Biochemist: A tyrosine on a helix, among histidines and aspartates, marks this site on FdhE, a formate dehydrogenase accessory protein from Bacillaceae. The binder is a nanobody, numbered sequentially along its chain.

The target is: MYPGAGCPACGEPVRLATLEEDGKKVIHCTRCLAQWNAKRLECAHCGNDDHKTILFLTIDGDAVSQIQVCEVCHGYIKIMDTRQYIEKPSAALLDVHSIHLDYVAQDNGYLAAAEKNDLH

The starting binder is: EVQLVESGGGLVQPGGSLRLSCAASGFHSYTERDSWVRQAPGKGLEWVATIIPRGDFIDYVDSVKGRFTISRDNAKKSLYLQMNSLRAEDTAVYYCAKRVRGRGGMLYRGQGTLVTVSS

Predicted complex (target, then binder):
Amino acid sequence: MYPGAGCPACGEPVRLATLEEDGKKVIHCTRCLAQWNAKRLECAHCGNDDHKTILFLTIDGDAVSQIQVCEVCHGYIKIMDTRQYIEKPSAALLDVHSIHLDYVAQDNGYLAAAEKNDLH
Amino acid sequence: EVQLVESGGGLVQPGGSLRLSCAASGFHSYTERDSWVRQAPGKGLEWVATIIPRGDFIDYVDSVKGRFTISRDNAKKSLYLQMNSLRAEDTAVYYCAKRVRGRGGMLYRGQGTLVTVSS
Repeated sequence: MYPGAGCPACGEPVRLATLEEDGKKVIHCTRCLAQWNAKRLECAHCGNDDHKTILFLTIDGDAVSQIQVCEVCHGYIKIMDTRQYIEKPSAALLDVHSIHLDYVAQDNGYLAAAEKNDLH
Repeated sequence: EVQLVESGGGLVQPGGSLRLSCAASGFHSYTERDSWVRQAPGKGLEWVATIIPRGDFIDYVDSVKGRFTISRDNAKKSLYLQMNSLRAEDTAVYYCAKRVRGRGGMLYRGQGTLVTVSS
């Protein structure tokens, strides 16, 4: 697994992961649709795996979505539990339908993937 | 400075219509996607609709399909939500959100416009 970078195939910033059968966390590129396994408690942006600094935000009334945040780099990733779906939407569609999670994360002071590197 | 300003909210009877506008300034490139989200009093945020650049993809939450139409005018740098057949449950503050290509998905949003549908 390639932590701390964008999609290994196309470079697109990491935005979301799904929880698959057996509880496996799978990161999906929302541009080229590549997929790769990730550790459950590891920041996808900087590779931090200190349990005390990896936190989760939840939305009242939404049992299938959570936001994983990193207190080291302040990045976040959206996590969708797709084990409940009869037919799984594409990663691109999941990203479109979950923009309100981006609102919540950014309202709580967390950064989209490229903001830490976009001042130049 | 990037700014998004929502307008067009107001008080309307059930079955009525409103057209919301979102005026954008300070953007130097086209956004990757434009969305409307809403928050009813005492409830969490809900995604309503999204349009992806050039109008190739449009989608809505099930509860508004057939009643709401998202559109944009690139020349005026404006995003619209035409809301028809309004219901009491559509009462909410409506926010536009814009996602900018090349900034890791940075989301910009406005301060909202209130829509009240009173029965």

Structural biologist: Every structure and binding effect we discuss is computed, not measured.

Biochemist: Would Gly105 to Arg, in the binder's CDR3, strengthen its grip?

Structural biologist: No, the predicted grip weakens. Neither the start nor this variant has a reliable pose, so contacts cannot explain why.

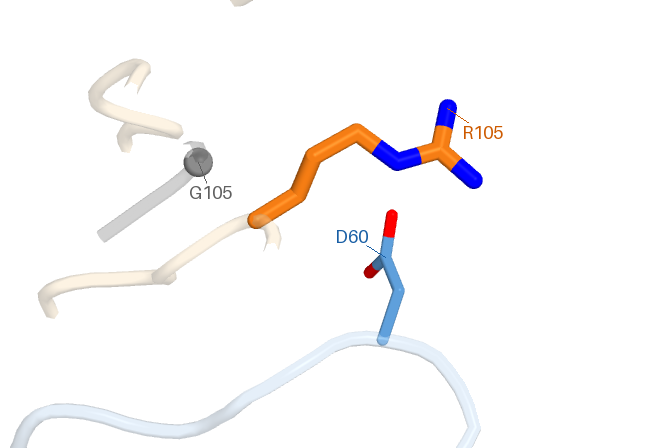
Binder Gly105 to Arg with target Asp60, showing the old side chain in gray, the new in orange and target residues in blue. Dashes in these pictures mark polar contacts in a single prediction; the description keeps to bonds found in a majority of the models.

Biochemist: Do Phe57 to His in CDR2 and Arg101 to Phe in CDR3 disrupt association?

Structural biologist: Yes, predicted association suffers. One position becomes more polar and the other loses its charge, but with the pose still uncertain, I cannot blame either.

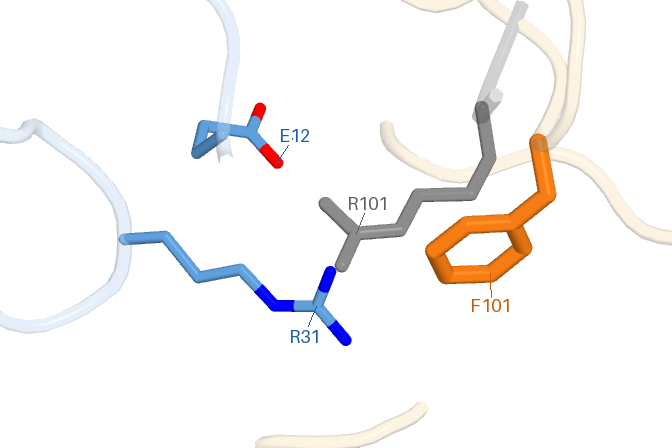
Binder Arg101 to Phe, with target Glu12 and Arg31.

Biochemist: Do Arg101 to Asn and Arg103 to Glu strengthen binding?

Structural biologist: No, modelled binding gets weaker. CDR3 loses positive charge and gains an acid, though there is no dependable pose to interpret. The start remains the current lead.

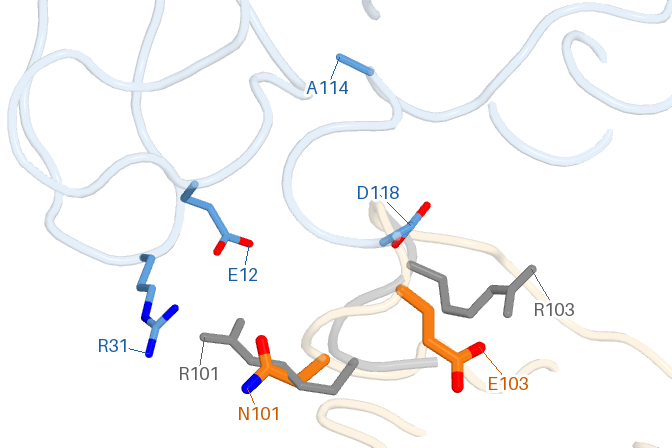
Binder Arg101 to Asn and Arg103 to Glu, with target Glu12, Arg31, Ala114 and Asp118.

Biochemist: Describe the change in predicted affinity from Ser35 to Gly in CDR1 with Gly102 to Val in CDR3.

Structural biologist: It rises sharply, and a well-defined pose appears. Binder Gly35 just grazes target Ile99, while binder Val102 has no consistent partner. Removing the serine may make room for the target's helix, or valine may restrain the loop, but their effects cannot be separated. Both edits carry forward in the current lead.

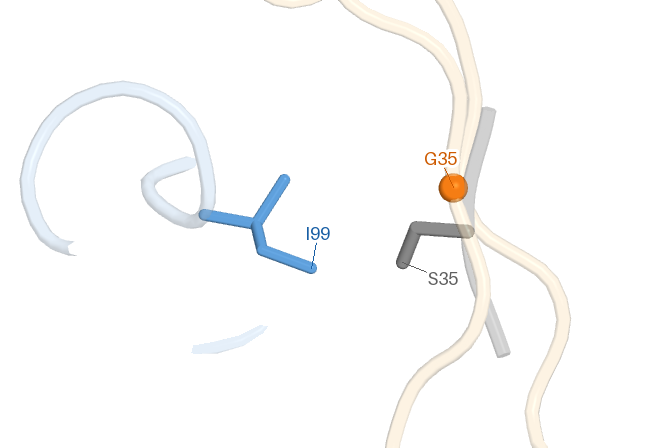
Binder Ser35 to Gly, with target Ile99.

Biochemist: After Arg103 to Gly, how well does that lead bind?

Structural biologist: Far less well, the prediction says. The arginine only brushes target Ala112 and Ala113, which hardly explains why the pose becomes uncertain without it. Another glycine may leave CDR3 too flexible.

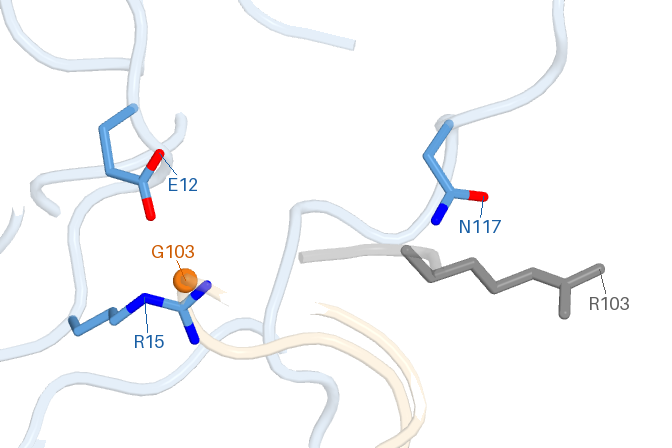
Binder Arg103 to Gly, with target Glu12, Arg15 and Asn117.

Biochemist: Would Asp59 to Tyr in CDR2, with Arg103 to Asp, strengthen the grip?

Structural biologist: No, the predicted grip is much weaker, with no reliable pose. In the current lead, Asp59 rests against target His97 and hydrogen-bonds to it. A bulky tyrosine probably cannot copy that geometry, though the charge reversal in CDR3 may also contribute.

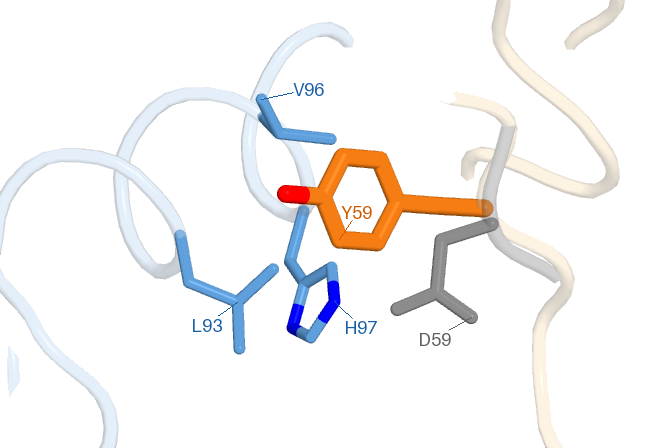
Binder Asp59 to Tyr, with target Leu93, Val96 and His97.

Biochemist: Do Thr50 to Ser in CDR2 and Gly104 to Ala in CDR3 disrupt association?

Structural biologist: Yes, modelled association is badly disrupted, and the pose is unresolved. Binder Thr50 sits against target Val96 and hydrogen-bonds to its backbone, while the backbone of binder Gly104 bonds to target Arg15. One edit removes a methyl group and the other adds one, and either could spoil a close fit.

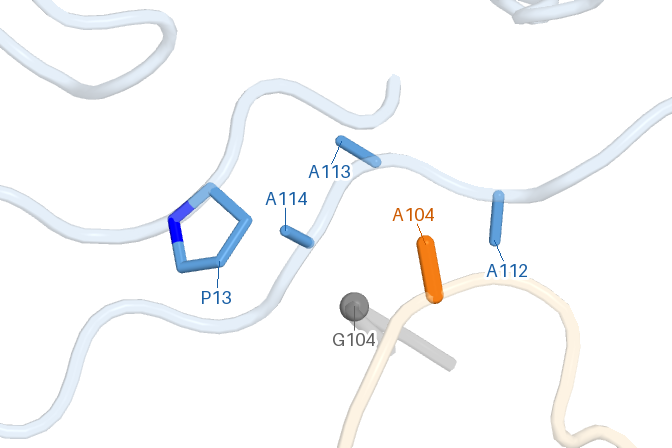
Binder Gly104 to Ala, with target Pro13, Ala112, Ala113 and Ala114.

Biochemist: Do Gly104 to Glu and Leu107 to Phe, both in CDR3, strengthen binding?

Structural biologist: No, predicted binding gets far weaker. Binder Leu107 nestles against target Ile99, Asp102 and Tyr103. Phenylalanine loses the tyrosine contact, although the backbone hydrogen bond to target Gln106 survives. Binder Glu104 gives up the bond to target Arg15 and merely skims Ala112 and Ala113. Elsewhere, binder Glu32 loses its salt bridge to target Arg15, and binder Arg33 leaves target Val96.

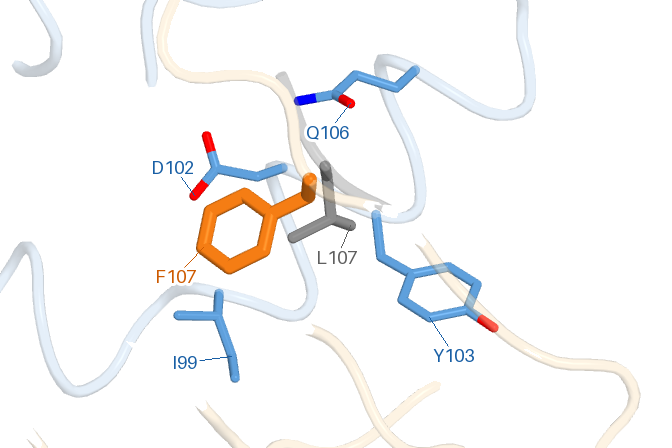
Binder Leu107 to Phe, with target Ile99, Asp102, Tyr103 and Gln106.

Biochemist: What happens to predicted affinity with Gly104 to Val alone?

Structural biologist: It falls steeply. Valine meets target Pro13 and forms a hydrogen bond with target Ala114, backbone to backbone. But the bond to target Arg15 goes, and binder Val37 loses contact with target Tyr103. The new contacts apparently do not repay those losses.

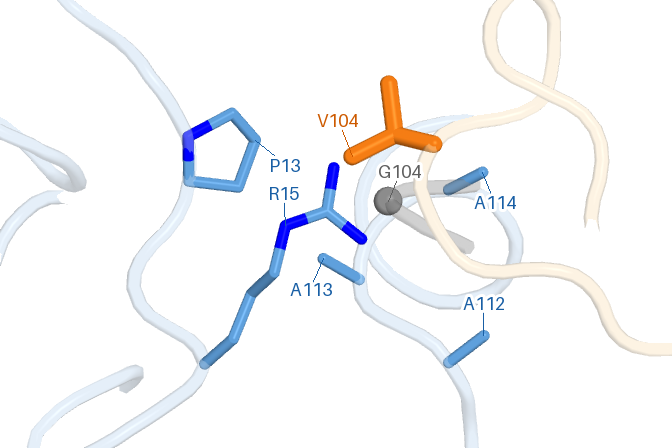
Binder Gly104 to Val, with target Pro13, Arg15, Ala112, Ala113 and Ala114.

Biochemist: After Gly104 to Tyr, how well does the nanobody bind?

Structural biologist: It is expected to bind much less well than the current lead. Tyrosine also leans on target Pro13 and forfeits the Arg15 bond, while binder Asp59 no longer rests against target His97. Every replacement here fares poorly, so I infer that glycine permits a backbone placement that side chains disturb.

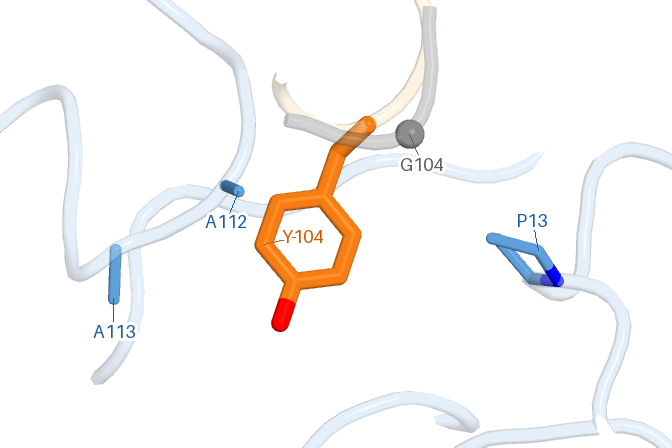
Binder Gly104 to Tyr, with target Pro13, Ala112 and Ala113.

Biochemist: Would Gly35 to Leu strengthen the grip?

Structural biologist: No, it greatly weakens the computed grip. Leucine, like glycine, only grazes target Ile99, and the pose shifts. Binder Trp47 and Met106 gain contacts with target Val96 and Gln106, respectively. However, binder Arg33 loses its salt bridge to target Asp95 and its contact with Val96, and binder Val37 parts from target His100. Bulk here seems to keep the helix from seating.

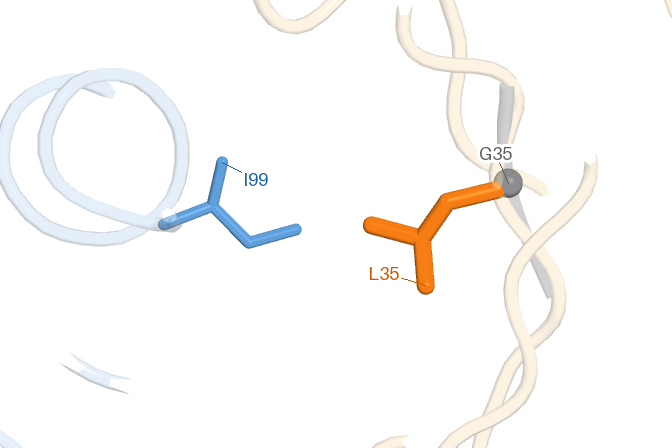
Binder Gly35 to Leu, with target Ile99.

Biochemist: Do Glu32 to Tyr in CDR1 and Arg103 to Leu disrupt association?

Structural biologist: Yes, severely in the prediction, leaving no trustworthy pose. Neutral tyrosine cannot replace the glutamate's salt bridge to target Arg15. That is a plausible cause, but the binder's Arg103 is also sensitive when edited alone.

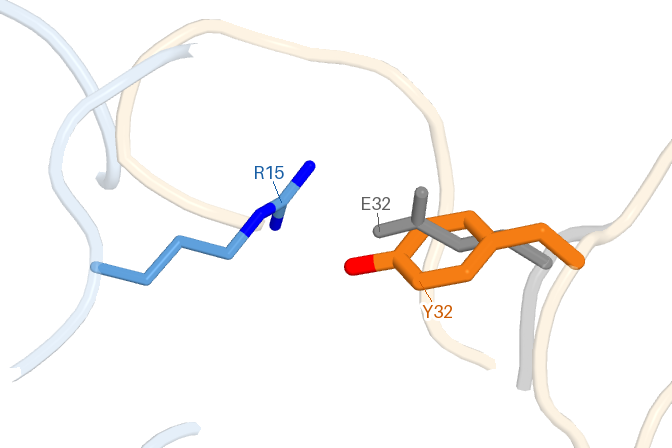
Binder Glu32 to Tyr, with target Arg15.

Biochemist: Do Arg33 to His in CDR1 and Arg103 to Lys strengthen binding?

Structural biologist: No, modelled binding is far weaker. Histidine touches target Val96 and Ile99 but, being shorter and mostly neutral, lacks arginine's salt bridge to Asp95. Lysine keeps the positive charge and lightly meets target Ala113 and Asp118, while binder Arg109 stops resting against target Asp107. The lost bridge may matter most, though no variant isolates it.

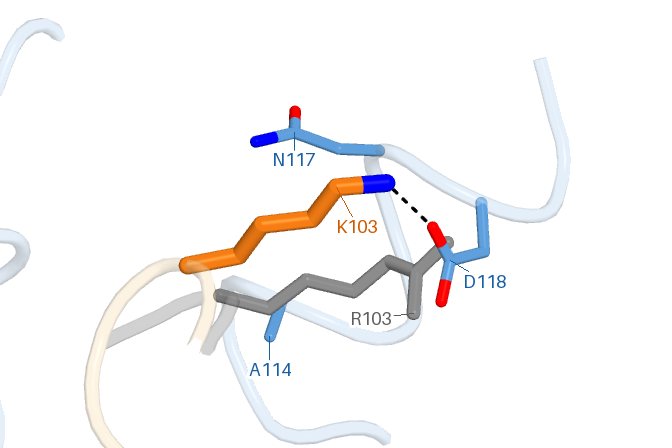
Binder Arg103 to Lys, with target Ala114, Asn117 and Asp118.

Biochemist: Describe the change in predicted affinity from Arg99 to Pro in CDR3.

Structural biologist: It drops a long way, and the pose becomes uncertain. Binder Arg99 forms salt bridges with target Asp95 and Asp102, despite lying near the target's positive Arg15 and Lys78. Proline cannot make those bridges and may also distort the loop.

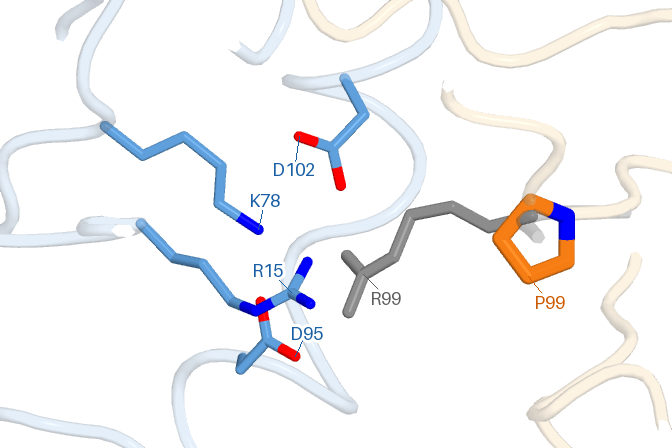
Binder Arg99 to Pro, with target Arg15, Lys78, Asp95 and Asp102.

Biochemist: After Gly105 to Tyr and Leu107 to Arg, how well does it bind?

Structural biologist: Probably far less well, and the prediction settles on no pose. In the current lead, both positions hydrogen-bond through their backbones to target Gln106. Tyrosine may crowd that arrangement, while arginine brings a charge to where leucine meets target Ile99 and Tyr103.

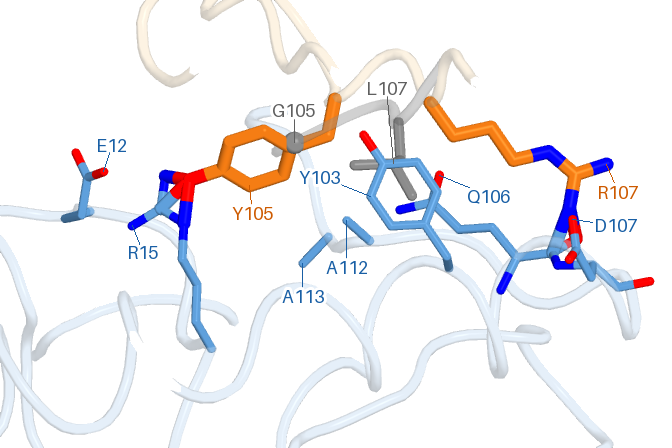
Binder Gly105 to Tyr and Leu107 to Arg, with target Glu12, Arg15, Tyr103, Gln106, Asp107, Ala112 and Ala113.

Biochemist: Would Arg99 to Asp with Arg103 to Gly strengthen the grip?

Structural biologist: No, the predicted grip is far weaker and the placement unreliable. An acid facing target Asp95 and Asp102 would likely turn attraction into repulsion. Still, the glycine edit is very damaging by itself, so the aspartate's share is unknown.

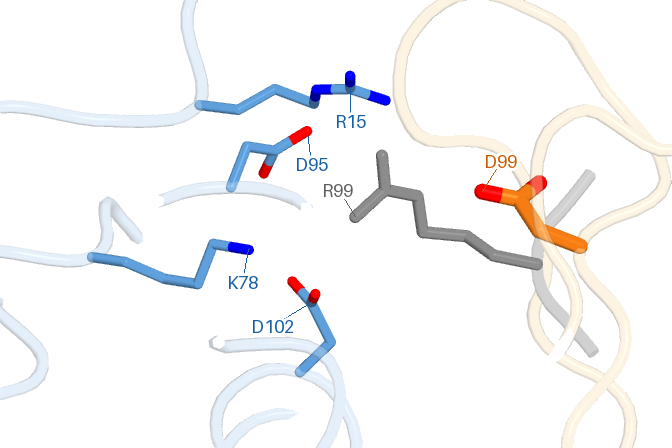
Binder Arg99 to Asp, with target Arg15, Lys78, Asp95 and Asp102.

Biochemist: Do Thr50 to Ile and Arg99 to Asn disrupt association?

Structural biologist: Yes, computed association is strongly disrupted. Asparagine finds no stable partner in place of the salt bridges. Isoleucine contacts target Val96 and Ile99 but has no hydroxyl to bond with the Val96 backbone. Binder Arg33 and Trp47 gain hydrogen bonds to the target's backbone, yet Arg33 now lies near the like charge of target Lys78. Binder Arg33 and Phe57 also leave target Val96, and binder Gly104 loses target Arg15.

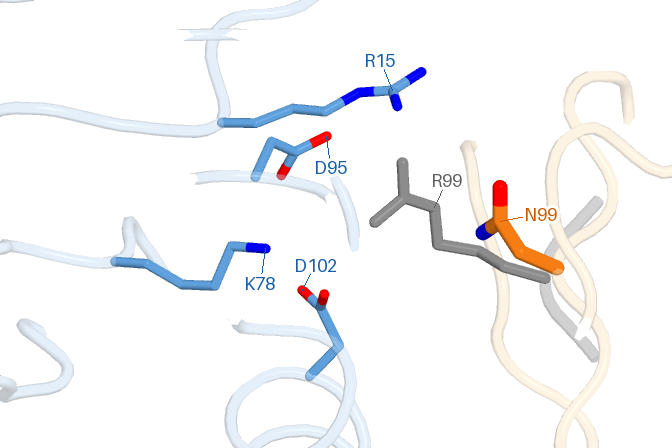
Binder Arg99 to Asn, with target Arg15, Lys78, Asp95 and Asp102.

Biochemist: Does Met106 to Tyr in CDR3 strengthen binding?

Structural biologist: Yes, predicted binding strengthens, and this variant becomes the current lead. Methionine and tyrosine both make only glancing contact with target Gln106, so the contacts do not explain the gain.

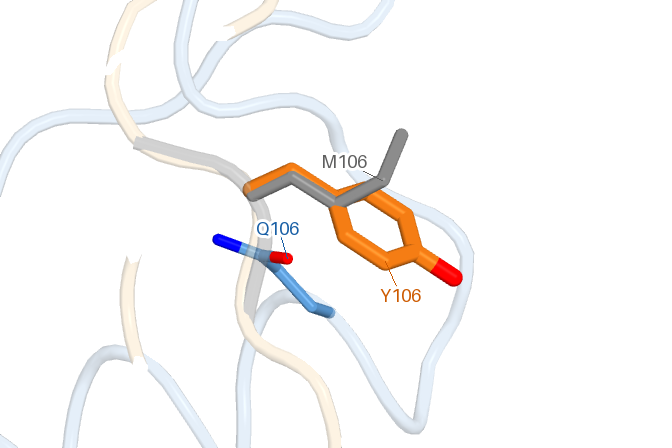
Binder Met106 to Tyr, with target Gln106.

Biochemist: How does predicted affinity change with Glu32 to Arg?

Structural biologist: It falls sharply, and no dependable pose remains. The glutamate lies near target Glu12 but forms a salt bridge with target Arg15. Reversing its charge might suit Glu12, yet losing the bridge and facing another arginine appears to cost more.

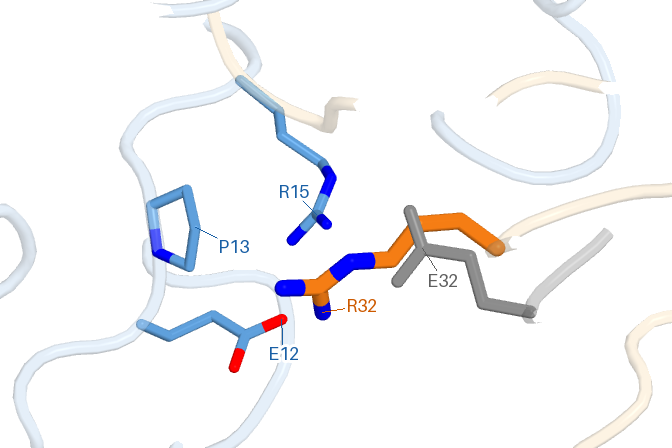
Binder Glu32 to Arg, with target Glu12, Pro13 and Arg15.

Biochemist: Which variant ranks best overall?

Structural biologist: The one carrying Ser35 to Gly, Gly102 to Val and Met106 to Tyr. It ranks far above the start, and its interface is predicted with confidence.

Its sequence is: EVQLVESGGGLVQPGGSLRLSCAASGFHSYTERDGWVRQAPGKGLEWVATIIPRGDFIDYVDSVKGRFTISRDNAKKSLYLQMNSLRAEDTAVYYCAKRVRVRGGYLYRGQGTLVTVSS

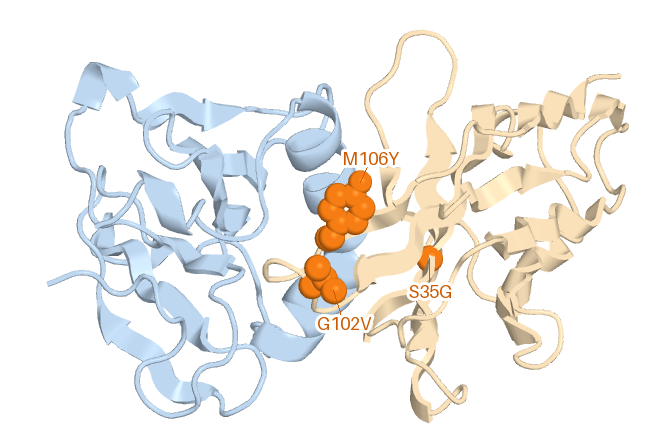
The whole final complex, with the target in pale blue, the binder in pale orange and side chains that differ from the start as orange spheres.

Biochemist: So what does this target want from a binder?

Structural biologist: The predictions favor a hydrophobic and aromatic face against the target's helical stretch. The binder's framework residues Val37, Leu45, Trp47 and Tyr95 together cover target His97, His100, Val104 and that tyrosine, Tyr103, while binder Arg109 pairs with target Asp107. Those roles rest on the modelled structure alone. Binder Ile52 and Phe57 cover target Val96, and binder Leu107 fits against target Ile99 and Tyr103.

Around that face, they favor matched charges: an acid at binder position 32 for target Arg15, and arginines at binder positions 33 and 99 for target Asp95, the latter also reaching Asp102. They also favor keeping the binder's hydrogen-bonding Thr50 and Asp59, and its Arg101, which pairs with target Glu12, though these change only in combined edits. Binder Arg103, whose backbone bonds to target Ala113 in the final design, is worth retaining, as is binder Tyr106.

Finally, they favor glycine at binder positions 35 and 104, and probably 105. Avoid bulk there, and avoid removing or reversing the paired charges, even when a new side chain offers fresh contacts.